Substitutions in an antibody Fv against a DUF2442 protein

The starting design is an antibody Fv that sits against a DUF2442 domain-containing protein from Selenomonadaceae, mainly through its heavy-chain loops.

Target sequence: MRIHPIAVKPLSNYILSVTFSNGEHRHFDVKPYLDIPFFTPLKNMEEFKQVFVNDFTVEWKNGRDIAPHELYDGSVSAPTSV

Starting design: VH: QVQLQESGPGLVKPSETLSLTCTVSGGSISKSHYYWGWIRQPPGKGLEWIGSIYYIGSTVYNPSLKSRVTISVDTSKNQFSLKMNSMTAADTAVYYCAREEYYDYYGVNRLSSSIFAYWGQGTLVTVSS VL: QSALTQPPSVSGAPGQRVAISCTGSSANIGDENDVHWYQQLPRTAPKLLIYGNDQRASGVPDRFSGSQSGTSASLVITGLQPEDEADYFCQSGHSSYREDVFGTGTKVTVL

Structure prediction before any mutation:
């Protein structure tokens, strides 16, 4: 089975707030990816903010994406306060 | 339109490492929405999924094989590869590469397994001394 | 991890109906995990036959149909033809381990 994102919101400090198809709300830290050449353009915060869910996973307008299993496995449950 | 072709040695000695490559033509491996998988079939037996890779390099493996399997991708050659360490006679099988994808939308979001719509022809790997 | 369970073989005369079962646990087959079916003709790669429990792949005749109920799925072939003699595999996932799981396979023999 493959869990996938259904909603995404960019937060500060290169964090994504992601809602998954199983109803979970999780935070994914993109910072580890920014040292990878494919993802280096996302260091620009204006590029980072242009993020959306396509019919499969999280994608940025510049064409970068992250696999659904990576998003889920690398994320943590979102805080319920503040 | 997409075609996959396995290549590599047909004979591997016990305890050695299998190395296979899948070449993709008629389409790009560097695309969203697809995983690229390895599946094997021992002679006269069923299919076993080994693992899959996303084009940027992230992998998902069969837990029973994970300790000795590495899948990699080379987007510049439109290829992905399988390495399997510590081969034994039980690993004798036809090895397939395949494109793994979600099936078409049916009007509801579903948590589902993927489908394998495009397969290579398969390559027999025999483990023998 | 665990394979889905299928009968090793089924047989029928031309024109008859055969059914192939595919049984898993609630972690493999259920409302959250669809079942897919593959046909493997002798000495060829598997070919997608049925996906999403009951959707025929392009070019698949309507004598092939699929269904799912509880932790089991079924592939039905009506009007059995000699060219339907093949191995058939079901496939789904595992909810605990984001993995792909195949069935043990069923050989269909046309008498």
């Amino acid at each position: 089975m493959r869990i996938h994102p259904i909603a995404v919101k960019p937060l500060s400090n290169y964090i994504l707030s992601v809602t998954f198809s199983n109803g979970e709300h999780r935070h994914f830290d993109v910072k580890p990816y920014l040292d990878i050449p494919f993802f280096t353009p996302l260091k620009n915060m204006e590029e980072f903010k242009q993020v959306f869910v396509n019919d499969f996973t999280v994608e940025w307008k510049n064409g970068r994406d992250i696999a659904p299993h990576e998003l889920y496995d690398g994320s943590v449950s979102a805080p319920t306060s503040v | 339109q997409v075609q996959l072709q396995e290549s590599g040695p047909g004979l591997v000695k016990p305890s050695e490492t299998l190395s296979l490559t899948c070449t993709v033509s008629g389409g790009s491996i560097s695309k969203s929405h697809y995983y690229w998988g390895w599946i094997r079939q021992p002679p006269g037996k069923g299919l076993e999924w080994i693992g899959s890779i996303y084009y940027i390099g992230s992998t998902v493996y069969n837990p029973s094989l994970k300790s000795r399997v590495t899948i990699s991708v080379d987007t510049s050659k439109n290829q992905f590869s399988l390495k399997m360490n510590s081969m034994t006679a039980a690993d004798t099988a036809v090895y397939y590469c395949a494109r793994e994808e979600y099936y078409d939308y049916y009007g509801v979001n579903r948590l589902s397994s993927s489908i394998f719509a495009y397969w290579g022809q398969g390559t027999l790997v025999t483990v023998s001394s | 991890q665990s394979a889905l369970t299928q009968p090793p073989s089924v047989s029928g005369a031309p024109g008859q109906r055969v059914a192939i079962s595919c049984t898993g646990s609630s972690a493999n087959i259920g409302d959250e995990n669809d079942v897919h079916w593959y046909q493997q003709l002798p000495r060829t790669a598997p070919k997608l036959l049925i996906y999403g429990n009951d959707q025929r792949a392009s070019g698949v005749p309507d004598r092939f149909s699929g269904s799912q109920s509880g932790t089991s799925a079924s592939l039905v072939i009506t009007g059995l033809q000699p060219e339907d003699e093949a191995d058939y595999f079901c496939q789904s996932g595992h909810s605990s381990y984001r993995e792909d799981v195949f069935g043990t396979g069923t050989k269909v023999t046309v008498l």

Every structure here, and every gain, loss or unchanged result, is estimated by computation rather than measured. Numbering is sequential along each chain, and binder residues are marked heavy or light.

CDR-H1 and CDR-H2 cover the target's Phe38, Phe39, Phe56 and His69, and hydrogen-bond to its acidic Asp55, Asp65 and Glu70. Heavy Glu100 and light Asp100 form salt bridges with target Arg2, while light Arg98 pairs with target Asp73. This design is the current lead until a mutant betters it.

What happens on changing heavy histidine 33 to lysine in CDR-H1?

Prediction: The modelled interface deteriorates. Histidine hydrogen-bonds to target Asp55 and rests against Phe56. Lysine could in principle pair with the aspartate, but it has no ring to offer the phenylalanine. That explanation is tentative, since the mutant's pose is uncertain.

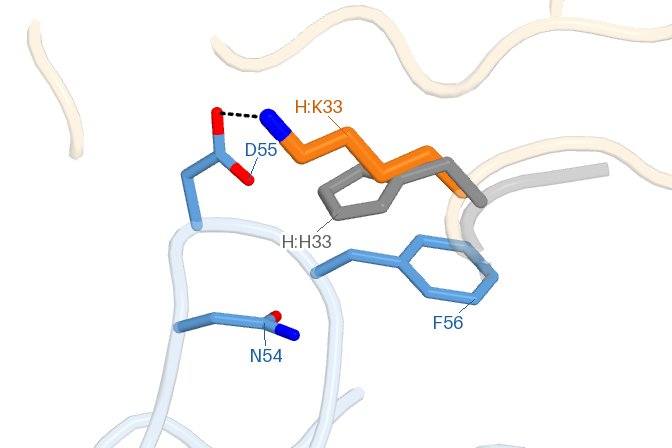
Heavy histidine 33 (gray) to lysine (orange), with target Asn54, Asp55 and Phe56 in blue. Here and below, any dashes link polar atoms that lie close in one sampled model; the text goes by what most predictions agree on, which may be fewer bonds.

What about light glycine 93 to tryptophan in CDR-L3?

Prediction: The computed affinity rises, and this mutant becomes the current lead. Glycine only grazes target Met1, whereas tryptophan lies against Arg2, plausibly filling vacant space with a ring suited to arginine. Heavy Asn109 also gains contacts with target Asn54 and Asp55.

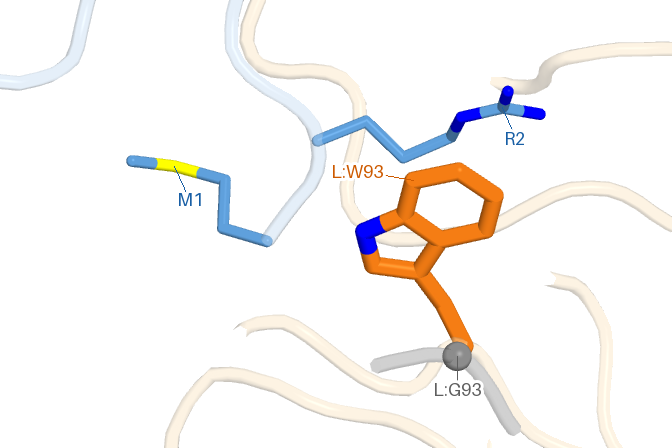
Light glycine 93 to tryptophan, with target Met1 and Arg2.

How does heavy tyrosine 54 to aspartate, in CDR-H2, fare?

Prediction: Modelled affinity falls sharply, and no reliable pose emerges. Tyrosine contacts target Phe56, Asp65 and Ala67 and hydrogen-bonds to Asp65. Aspartate probably sacrifices that packing while bringing like charges together.

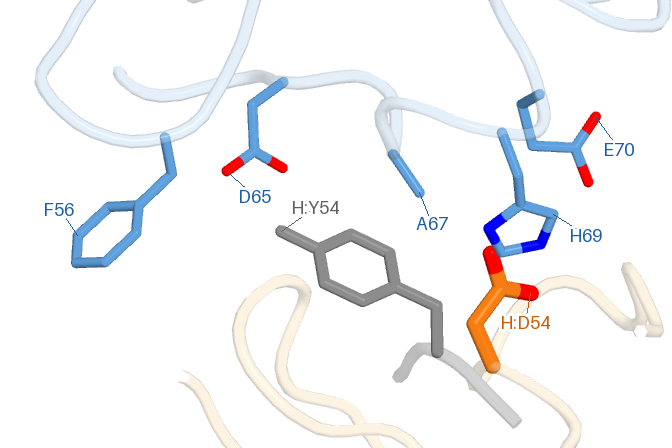
Heavy tyrosine 54 to aspartate, with target Phe56, Asp65 and Ala67.

What follows from heavy leucine 111 to threonine in CDR-H3?

Prediction: The modelled interface holds about steady, and the current lead keeps leucine. Leucine touches target His4 and Phe56 and makes a backbone hydrogen bond with Arg2. Threonine keeps no consistent contact, and heavy Tyr102 loses its bond to target Arg2. The contacts do not explain why this costs so little.

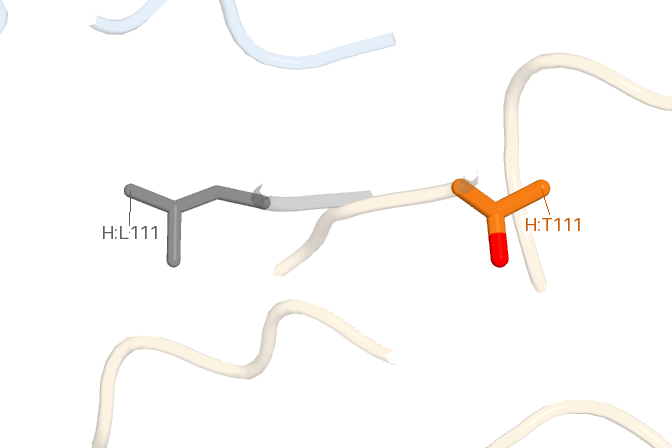
Heavy leucine 111 to threonine, with the old binder superimposed on the new pose.

What is the effect of heavy tyrosine 35 to arginine in CDR-H1?

Prediction: It is expected to diminish binding greatly. Tyrosine nestles against target Phe56 and His69 and hydrogen-bonds to the latter. The mutant cannot be placed with confidence, but a flexible, charged chain seems a poor substitute for that ring.

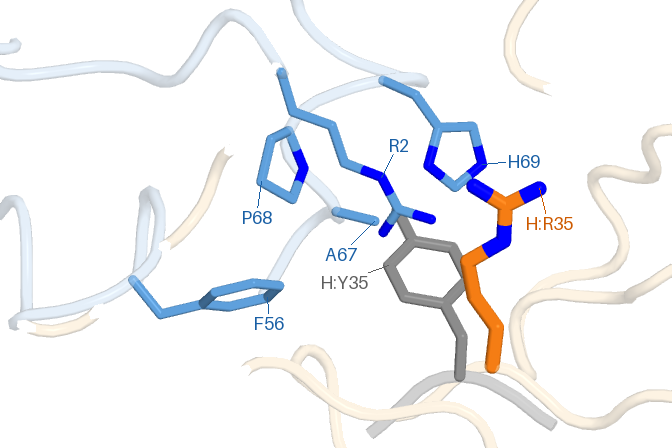
Heavy tyrosine 35 to arginine, with target Arg2, Phe56 and His69.

And heavy glutamate 100 to serine in CDR-H3?

Prediction: Computed affinity falls steeply, leaving the pose in doubt. Short, neutral serine cannot reproduce glutamate's salt bridge with target Arg2, which is the likely cause.

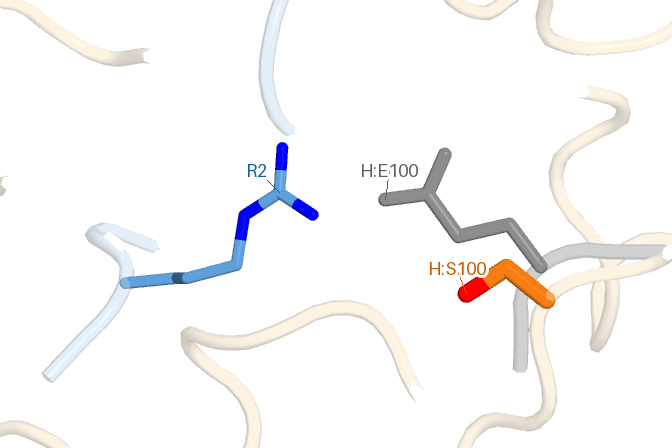
Heavy glutamate 100 to serine, overlaid on the earlier design's pose, with target Arg2.

What does heavy serine 58 to lysine do in CDR-H2?

Prediction: The modelled interface deteriorates badly. Serine sits against target Glu70 and hydrogen-bonds to it. Lysine has the complementary charge but may be too long for the space, although there is no dependable pose to confirm this.

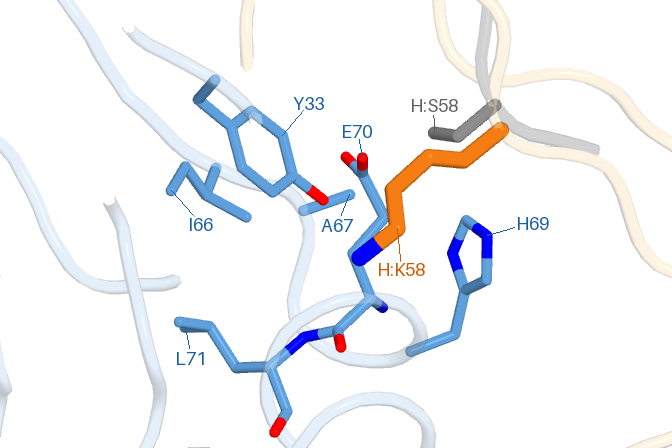
Heavy serine 58 to lysine, overlaid on the earlier design's pose, with target Ala67, His69 and Glu70.

How does the design respond to heavy serine 32 to leucine in CDR-H1?

Prediction: Its modelled affinity falls. Leucine touches target Asp65 but cannot make serine's hydrogen bond, and a carboxylate presumably prefers a polar neighbour. Heavy His33 also shifts its bond from target Asp55 to Asn54, and heavy Asn109 loses its bond to the Asn54 backbone.

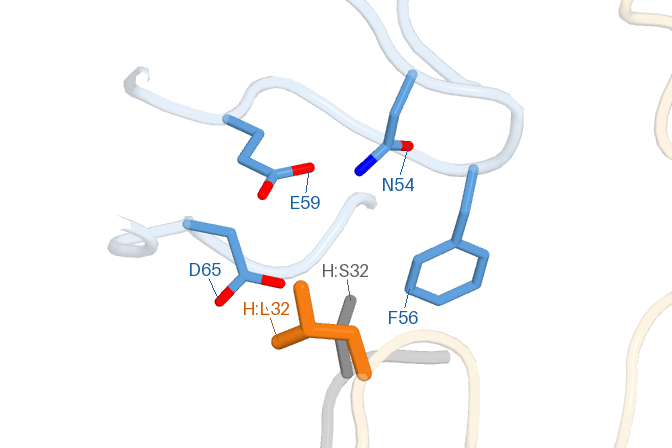
Heavy serine 32 to leucine, with target Asn54, Phe56 and Asp65.

What comes of heavy tyrosine 35 to tryptophan?

Prediction: Expected affinity falls a long way, and the pose is unresolved. Tryptophan is aromatic, but its larger ring may not fit against target Phe56 and His69, and it lacks tyrosine's hydroxyl.

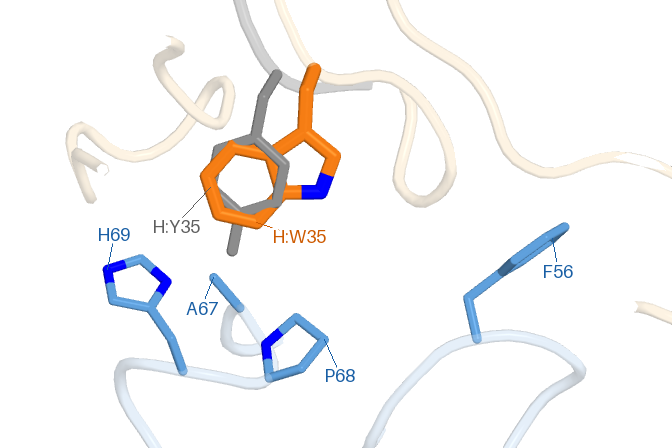
Heavy tyrosine 35 to tryptophan, with target Phe56, Pro68 and His69.

And heavy tyrosine 35 to glutamine?

Prediction: The modelled interface deteriorates severely, with no trustworthy placement. Glutamine can form hydrogen bonds, but probably cannot match tyrosine's reach to target His69 or its broad packing surface.

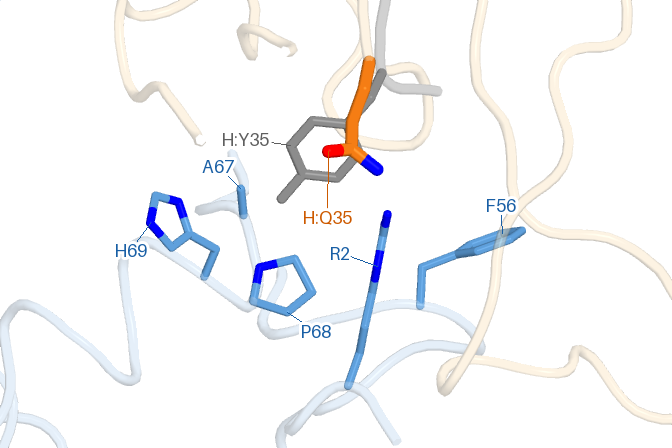
Heavy tyrosine 35 to glutamine, with target Phe56, Pro68 and His69.

How does heavy histidine 33 to valine compare with the current lead?

Prediction: Its computed affinity falls far below. Valine cannot bond to target Asp55 and scarcely reaches Phe56, so both of histidine's roles appear lost. Heavy Asn109 also gives up hydrogen bonds to target His4 and Asn54.

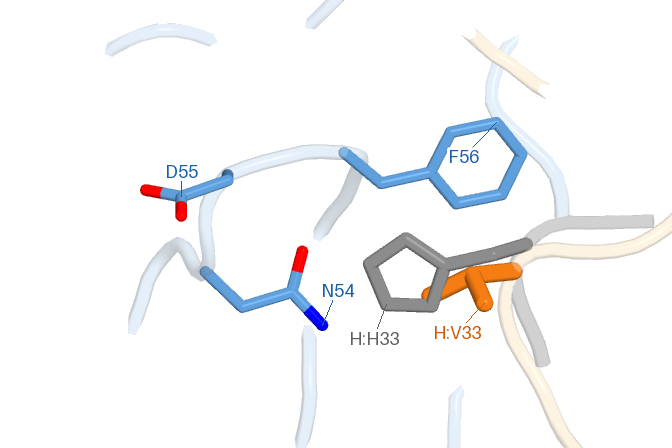
Heavy histidine 33 to valine, with target Asn54, Asp55 and Phe56.

What about heavy tyrosine 35 to aspartate?

Prediction: This substitution is predicted to diminish binding greatly. The geometry is uncertain, but short aspartate is unlikely to cover target Phe56 and His69 as tyrosine does, and burying its charge could be costly.

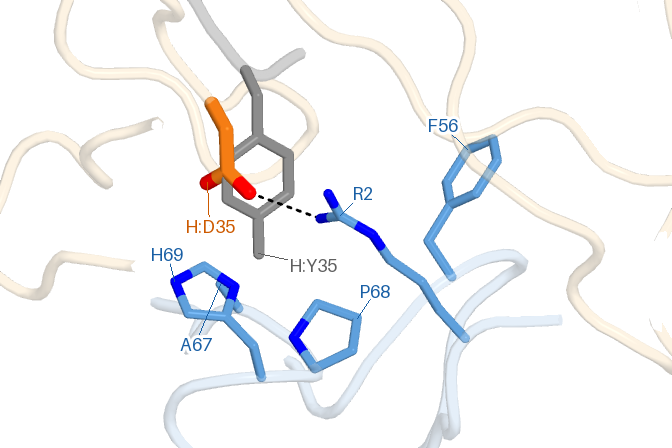
Heavy tyrosine 35 to aspartate, with target Phe56, Pro68 and His69.

What results from heavy isoleucine 56 to asparagine in CDR-H2?

Prediction: The modelled interface deteriorates. Isoleucine leans on target Phe38 and Phe39. Asparagine instead hydrogen-bonds to target Glu70, while heavy Ser58 loses its own bond to that residue. Hydrophobic packing is apparently traded for no net gain in bonding.

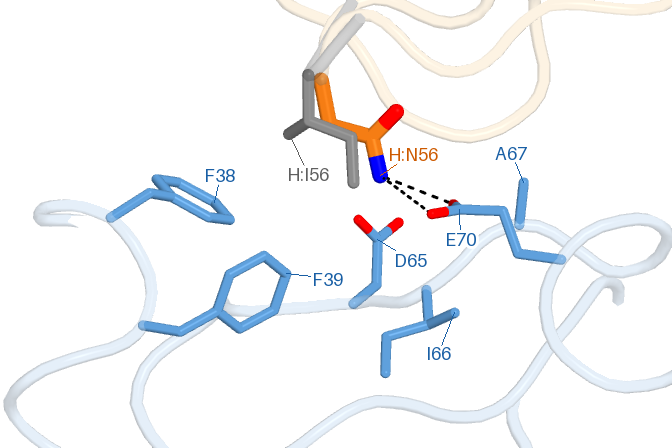
Heavy isoleucine 56 to asparagine, with target Phe38, Phe39 and Glu70.

How does heavy histidine 33 to glutamine fare?

Prediction: Computed affinity falls. Though polar, glutamine does not retain the bond to target Asp55 and only brushes Phe56. Heavy Asn109 and Leu111 lose contacts with the same target loop, suggesting that histidine's ring helps organize this patch.

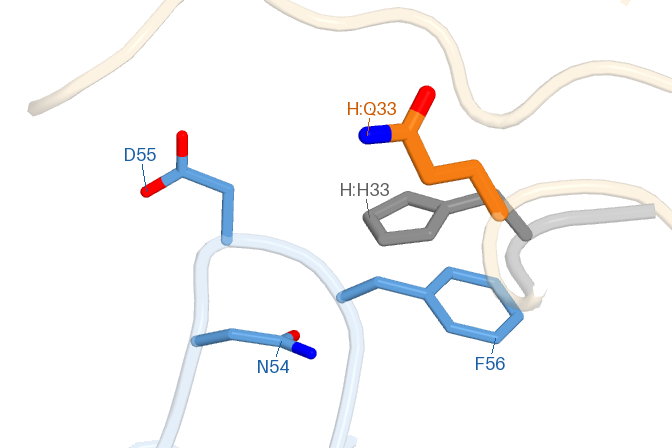
Heavy histidine 33 to glutamine, with target Asn54, Asp55 and Phe56.

What is the effect of heavy valine 60 to tyrosine in CDR-H2?

Prediction: It is expected to boost binding greatly, and this mutant, still carrying light Trp93, becomes the current lead. Valine contacts only target His69. Tyrosine keeps that contact and also reaches Arg2, adding packing and a hydrogen bond, and this bridging probably underlies the gain. CDR-H3 adjusts too: heavy Ser112 meets target Met1, heavy Asn109 exchanges bonds with target His4 and Asn54 for one to the Asp55 backbone, and heavy Tyr102 stops packing against target Arg2.

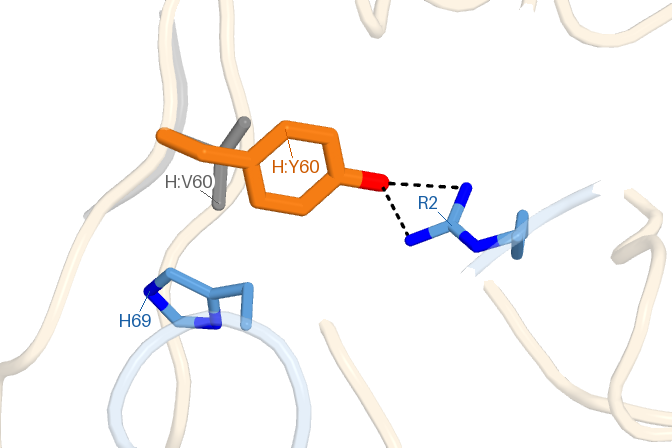
Heavy valine 60 to tyrosine, with target Arg2 and His69.

What happens with light arginine 98 to phenylalanine in CDR-L3?

Prediction: Modelled affinity falls sharply. Arginine rests on target Tyr72 and forms a salt bridge with Asp73. Phenylalanine touches target Arg2, Ile3, Pro68, His69 and Tyr72, but this wider contact apparently cannot replace the charge pair. Heavy Asn109 and Ser112 also lose bonds to the target backbone, though light Glu32 gains one.

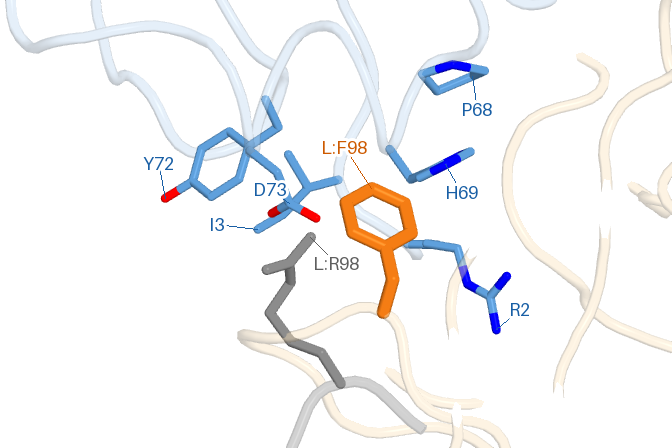
Light arginine 98 to phenylalanine, with target Arg2, His69, Tyr72 and Asp73.

What about heavy tyrosine 35 to phenylalanine?

Prediction: The modelled interface deteriorates. In the current lead, tyrosine both touches and hydrogen-bonds to target His69. Phenylalanine fits against target Phe56, Ala67 and His69 without that bond, which suggests that the hydroxyl matters in addition to the ring.

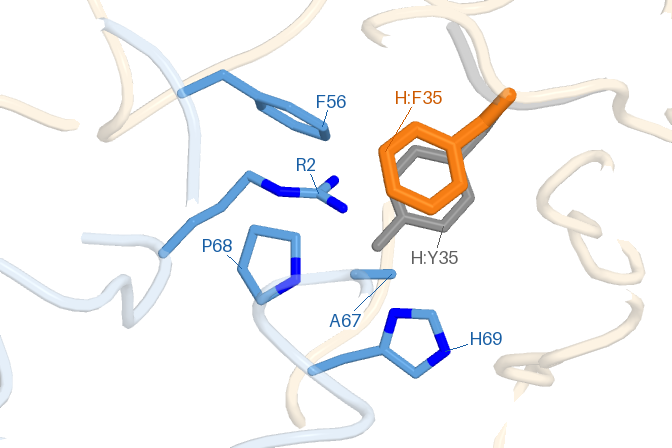
Heavy tyrosine 35 to phenylalanine, with target Phe56, Ala67 and His69.

What follows from heavy serine 113 to aspartate in CDR-H3?

Prediction: Computed affinity falls steeply. Serine hardly meets target Arg2 and aspartate hardly meets Met1, so direct contacts explain little. The new charge may disturb the loop: heavy Ser112 loses its hold on target Met1 and Arg2, and heavy Asn109 its bond to target Asp55, although heavy Tyr102 and light Glu32 gain contacts.

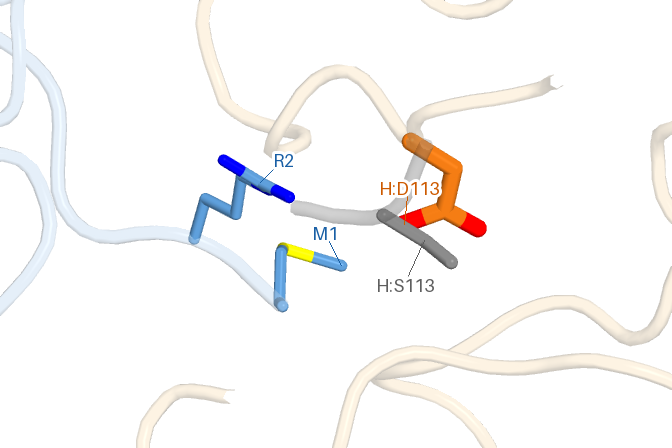
Heavy serine 113 to aspartate, with target Met1 and Arg2.

The best design overall combines light glycine 93 to tryptophan with heavy valine 60 to tyrosine. Its interface is modelled with confidence, and its predicted affinity is far above that of the starting design.

Final design: VH: QVQLQESGPGLVKPSETLSLTCTVSGGSISKSHYYWGWIRQPPGKGLEWIGSIYYIGSTYYNPSLKSRVTISVDTSKNQFSLKMNSMTAADTAVYYCAREEYYDYYGVNRLSSSIFAYWGQGTLVTVSS VL: QSALTQPPSVSGAPGQRVAISCTGSSANIGDENDVHWYQQLPRTAPKLLIYGNDQRASGVPDRFSGSQSGTSASLVITGLQPEDEADYFCQSWHSSYREDVFGTGTKVTVL

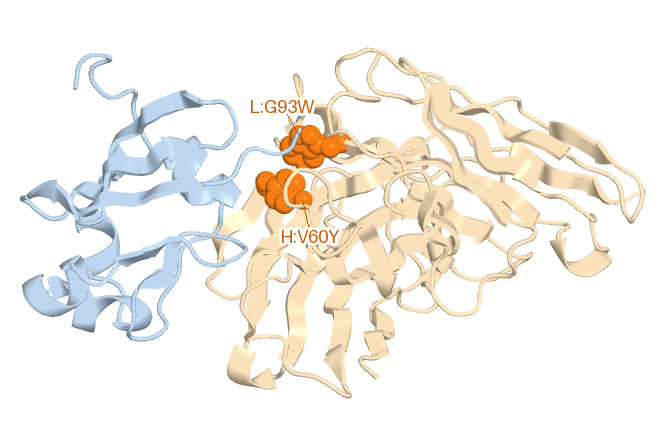
The final complex, with the target pale blue, the binder pale orange, and light Trp93 and heavy Tyr60 as orange spheres.

The predictions favor a binder that surrounds target Arg2 with acids at heavy 100 and light 100 and with large aromatics, tyrosine at heavy 60 and tryptophan at light 93. Around target Phe56 and His69, they favor rings that also hydrogen-bond: heavy His33, Tyr35 and Tyr54. Small hydroxyl side chains at heavy 32 and 58 suit target Asp65 and Glu70, hydrophobic heavy Ile56 suits target Phe38 and Phe39, and positive light Arg98 suits target Asp73. Heavy 111 tolerates either leucine or threonine.

The predictions argue against removing the salt bridges of heavy Glu100 or light Arg98, replacing the hydrogen-bonding rings, making heavy 56 polar or placing an acid at heavy 113. Nor do they reward lysine at heavy 33 or 58, despite the acidic target residues nearby.